# Designing a minibinder for a nitrite reductase small subunit

The target is the small subunit of nitrite reductase (NADH) from Streptomyces.

Target sequence: MSTPARKSRKVTAMTTMTPASAAPVDPADSTADWSAVCPLDVLPVEHGRAALLPDGSAVALFRLHTGEVYAVGNLDPFSGAPVICHGIVGDRDGVPVVTGPLGKEVFELATGRCLDDETARLPVHDVRLTGRVIEVSARRNTVETLVG

Starting binder: MSEEELKEEILKLYEELPEKFKKDPVIRKIMEHLKDEEDVAIAGAALADYLEFMQKKGFKPVIPPEEPEDEEERLEFIRELVKELVEEAKKNQ

The structures and binding effects described here, however plausible, are computed rather than measured.

## Helix 3 and the binding loop

The first variant puts methionine in place of Lys29, which grazes target Ser79 and Gly80, and valine in place of Ile30, which rests on target Pro82. It underperforms in silico. No reliable pose emerges, though the shorter valine may reach Pro82 less well.

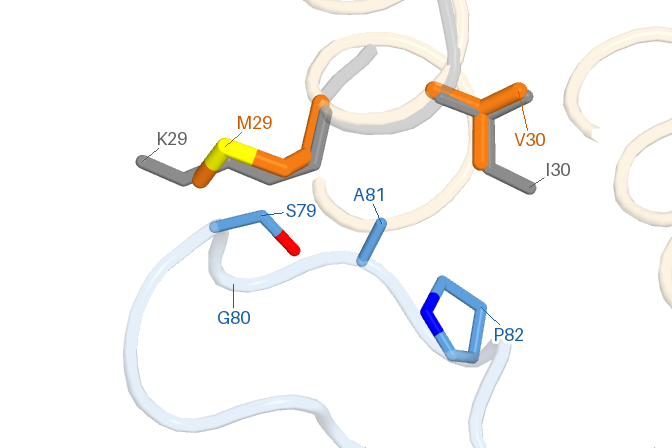
Met29 and Val30 overlaid on the earlier pose near target Ser79 to Pro82, with old side chains gray, new ones orange and target residues blue. In every panel, a dashed line is a polar contact in that particular model; the text goes by what most predictions agree on, which may be fewer bonds.

Next, valine goes in place of Pro61, which brushes target Ala50, and isoleucine in place of Val62, whose backbone hydrogen-bonds to target Arg49. The pair ranks higher and becomes the working design. Val61 meets target Val37 and Cys38, and Ile62 forms a backbone-to-backbone hydrogen bond with Ala50. These β-branched residues probably help the loop lie extended along the target's strand.

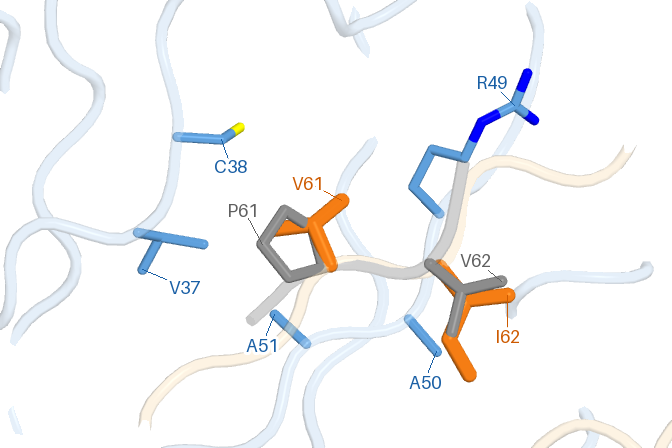
Val61 and Ile62 beside target Val37, Cys38 and Arg49 to Ala51.

## Helix 4 and its neighboring loop

Asp39 contacts target Leu102, while Ile42 covers target Val83, Pro101 and Leu102. With asparagine in place of Asp39 and threonine in place of Ile42, the design ranks lower. Asn39 still reaches Leu102, but Thr42 keeps only Pro101, suggesting it is too small and polar for this patch.

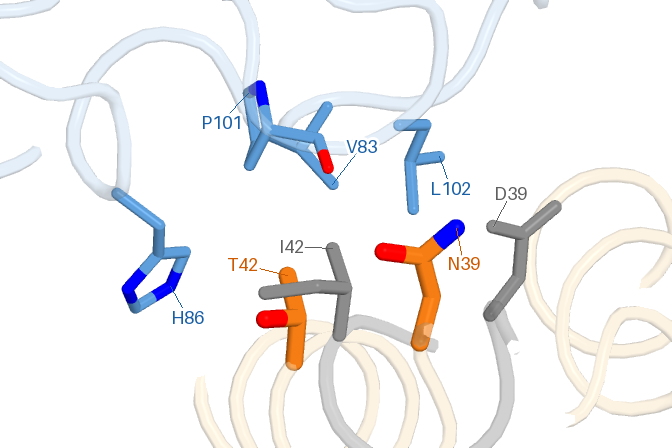
Asn39 and Thr42 near target Val83, His86, Pro101 and Leu102.

Another variant has arginine in place of Ala45, just touching target His86, and lysine in place of Ile62, paired with target Ala50. The calculation strongly disfavors it and finds no dependable pose. Added positive charge could be unwelcome near the target's basic residues.

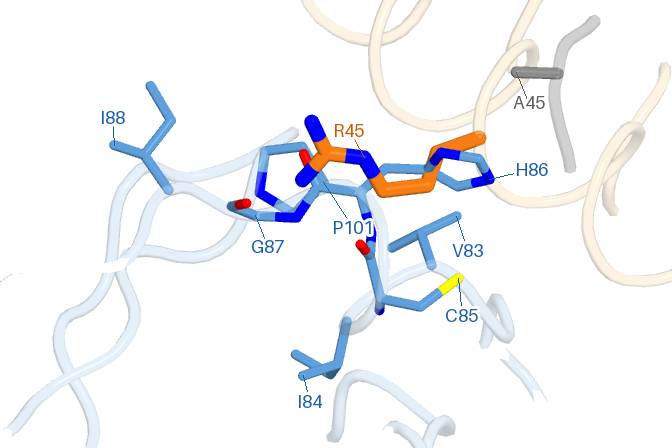
Arg45 overlaid on the earlier pose near target Val83 to Ile88 and Pro101.

Proline then goes in place of Ile42, on the target's Val83, Pro101 and Leu102 patch, with methionine in place of Ile63, which contacts target Val42. This is predicted to be very damaging. The pose is uncertain, but proline offers less nonpolar bulk and may distort helix 4.

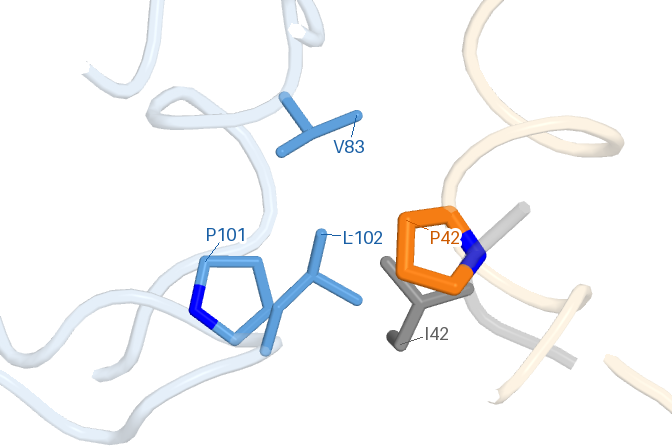
Pro42 with target Val83, Pro101 and Leu102.

Ala46 lightly touches target Pro82, Val83 and His86, and Ile62 bonds to target Ala50. Glutamate in place of Ala46, with tyrosine in place of Ile62, ranks far lower. No trustworthy pose results; burying a carboxylate in the tight space at 46 is one plausible cost.

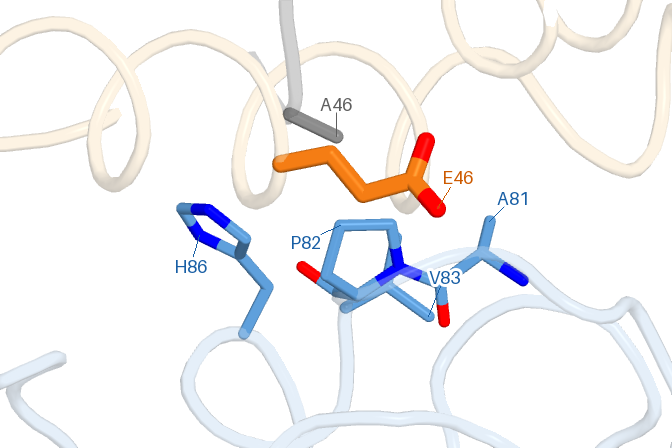
Glu46 overlaid on the earlier pose near target Ala81, Pro82, Val83 and His86.

## Around the target's Ala50 to Leu53 strand

Glutamate comes in place of Lys56, which has no steady contact, and valine in place of Phe59, which lies on target Ala36. The variant outperforms the working design in silico and takes over that role. In a shifted pose, Glu56 meets target Leu52, and Val59 meets Val37 and Pro54. Binder Phe53 gains target Ala58, Ile62 settles against Ala50, and Glu52 forms a salt bridge with target Arg6. A compact valine may seat the loop better, and the charge reversal may suit the target's basic N-terminal segment.

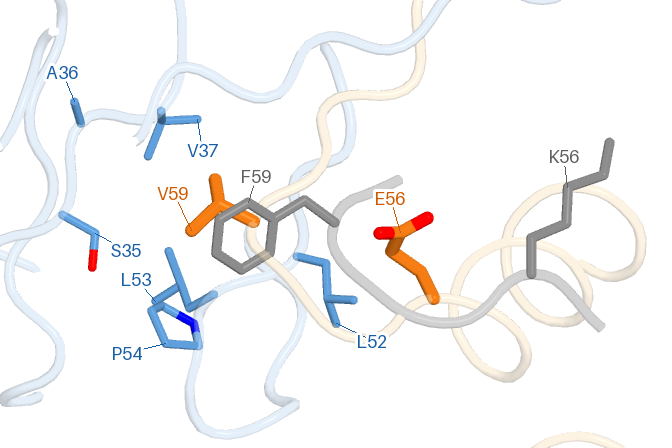
Glu56 and Val59 beside target Ser35 to Val37 and Leu52 to Pro54.

Phe53 now spans target Ala50, Ala51, Leu52 and Ala58, while Lys60 hydrogen-bonds to target Ser8 and the Leu52 backbone. Valine in place of Phe53 and tyrosine in place of Lys60 are heavily disfavored. Tyr60 keeps the backbone bond and leans on Leu52, but loses Ser8. Val53 only grazes Leu52, probably leaving the ring's space unfilled.

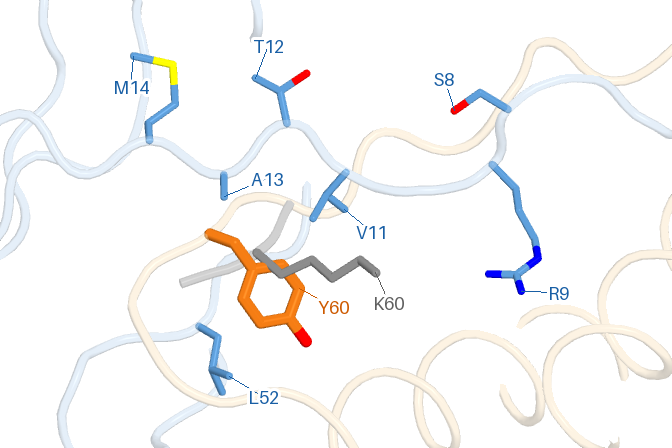
Tyr60 near target Ser8, Arg9, Val11 and Leu52.

The next variant carries threonine in place of Val59, which contacts target Val37 and Pro54, and arginine in place of Ile62, which lies against target Ala50. It underperforms badly in silico. The pose moves: Thr59 loses Val37, and Arg62 keeps its backbone bond but not the packing. Both sites appear to prefer nonpolar side chains.

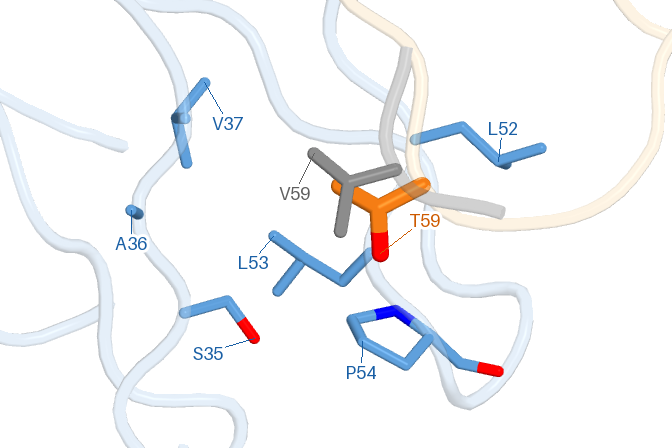
Thr59 beside target Val37, Leu52 and Pro54.

Asp49 forms a salt bridge with target Arg6 and a hydrogen bond with target His86; Phe53 covers the surface around target Leu52. With leucine in place of Asp49 and glycine in place of Phe53, the ranking falls sharply. No convincing pose remains, plausibly because polar partners and aromatic packing disappear together.

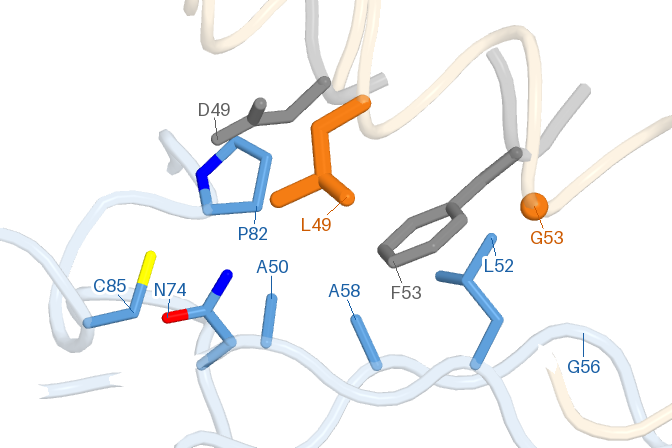
Leu49 and Gly53 near target Ala50, Leu52, Ala58 and Cys85.

Alanine in place of Lys29, which sits on target Gly80, accompanies methionine in place of Phe53, on that same Leu52 surface. The calculation strongly disfavors the pair. Ala29 keeps Gly80, but Met53 loses target Ala50 and Ala58, and binder His33 stops packing against target Ser79. A flexible chain seems a poor substitute for a broad ring.

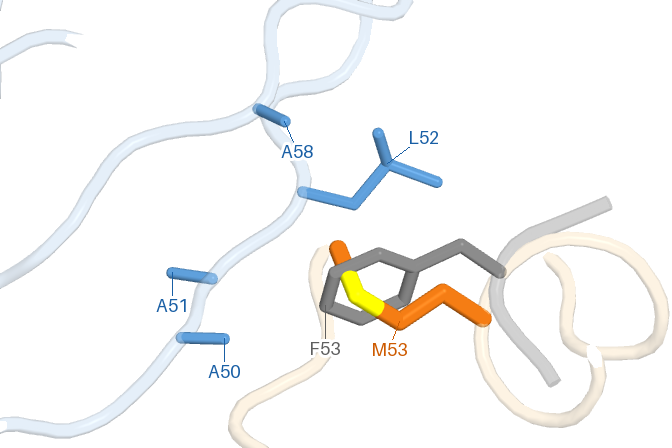
Met53 against target Ala50, Ala51, Leu52 and Ala58.

## The edges of the interface

Asparagine in place of Asp39, next to target Leu102, returns alongside alanine in place of Leu85, a helix 5 residue without steady target contact. The combination is predicted to be highly advantageous and becomes the working design. Asn39 keeps Leu102, and Ala85 remains away from the target. Binder Ile42 gains target His86, while contacts with target Arg6 and Ile62's packing are lost. These changes do not explain the gain, and neither replacement is tested alone.

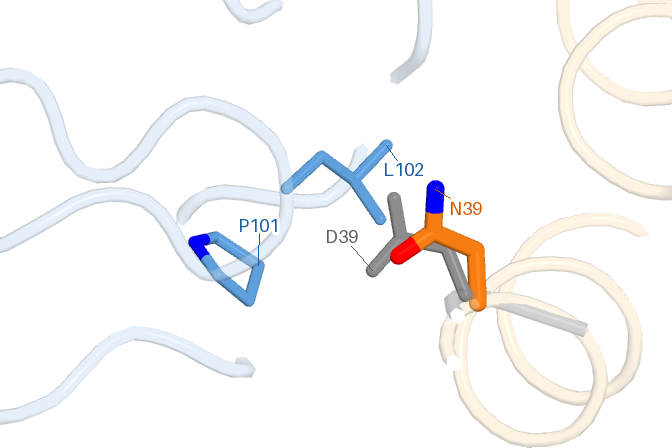
Asn39 beside target Pro101 and Leu102.

Alanine goes in place of Lys7, away from the target in helix 1, and tyrosine in place of Pro64, which touches target Arg49. The ranking is essentially unchanged, so the working design stays. Tyr64 contacts target Arg6 instead, and binder Glu52 regains its salt bridge there. Both positions appear tolerant.

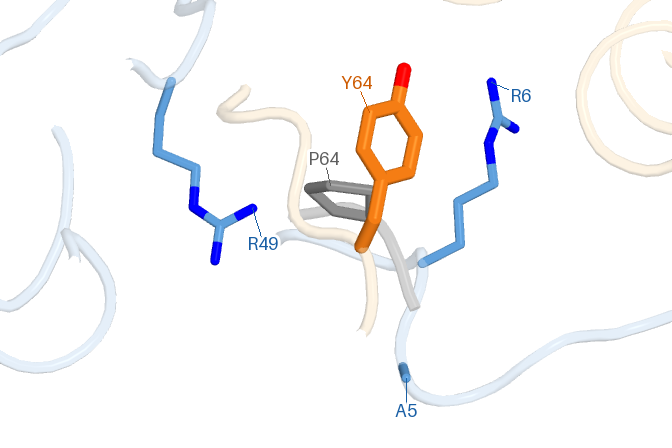
Tyr64 near target Ala5, Arg6 and Arg49.

## The nonpolar patches and loop backbone

Leucine in place of Phe53, which reaches from target Ala50 to Ala58, joins serine in place of Val59, on target Val37 and Pro54. This variant ranks much lower. The pose shifts, Leu53 misses Ala58, and Ser59 only skims its neighbors. Reduced nonpolar coverage is the likely cost.

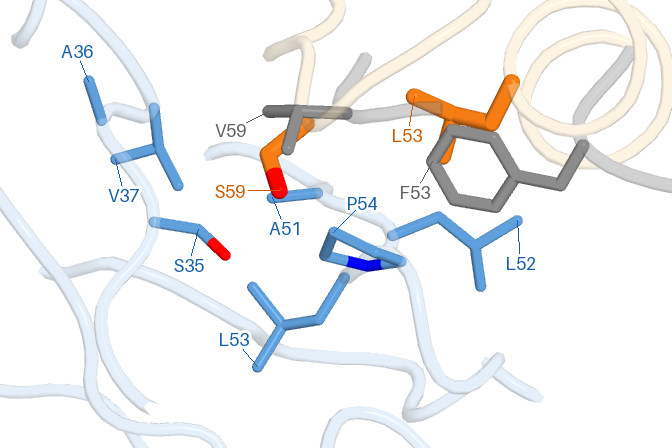
Leu53 and Ser59 near target Val37 and Ala51 to Pro54.

Ile30 rests on target Pro82, and Lys60 pairs with the backbone of target Leu52. Tryptophan in place of Ile30, with methionine in place of Lys60, underperforms in silico. Met60 preserves the pairing and Trp30 adds target Ala81, but binder His33 loses its hydrogen bond to target Ser79, and both His33 and Ile42 lose target Leu102. The bulky indole may displace its neighbors.

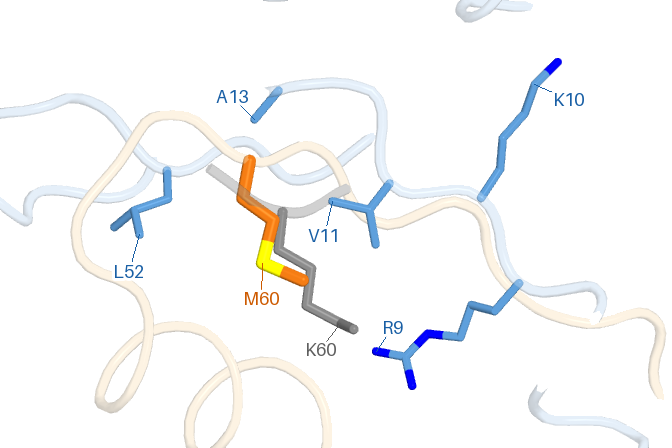
Met60 near target Arg9, Lys10, Val11 and Leu52.

Methionine in place of Ala45, just touching target His86, comes with glutamate in place of Ile63, against target Val42. The predicted damage is large. Yet Met45 packs against His86, and Glu63 keeps Val42 while hydrogen-bonding to target Lys10 and Thr12. These added contacts leave the loss unexplained.

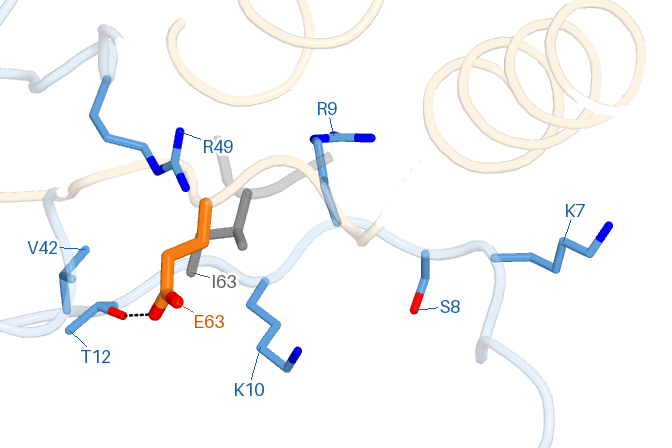
Glu63 near target Lys10, Thr12, Val42 and Arg49.

## What the target asks of a binder

The best design ranks far above the start and has a confidently predicted interface. It carries Asn39, Glu56, Val59, Val61, Ile62 and Ala85.

Final binder: MSEEELKEEILKLYEELPEKFKKDPVIRKIMEHLKDEENVAIAGAALADYLEFMQEKGVKVIIPPEEPEDEEERLEFIRELVKEAVEEAKKNQ

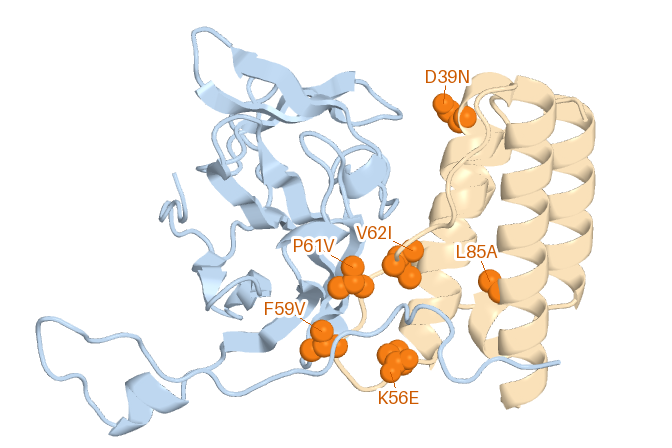
The final complex, with the target pale blue, the binder pale orange and changed side chains as orange spheres.

Because replacements come in pairs, single-position preferences are inferences. The predictions favor an extended binder loop whose backbone at 60 and 62 pairs with target Leu52 and Ala50. They favor β-branched, nonpolar side chains along it: Val59 and Val61 on target Val37, Ile62 along the strand, and Ile63 on target Val42.

On the binder's helices, they favor phenylalanine at 53, where all four alternatives appear in much lower-ranked variants. Ile42 suits the target's Val83, Pro101 and Leu102 patch, Ile30 suits target Pro82, and His33 bonds to target Ser79. Binder Glu52 and Glu56 form modelled salt bridges with target Arg9 and Lys10, although partners in that segment vary between models.

The predictions argue against enlarging binder Ala45 or Ala46, putting polar residues at 42 or 59, placing charged or aromatic ones at 62, and introducing proline at 42 in helix 4.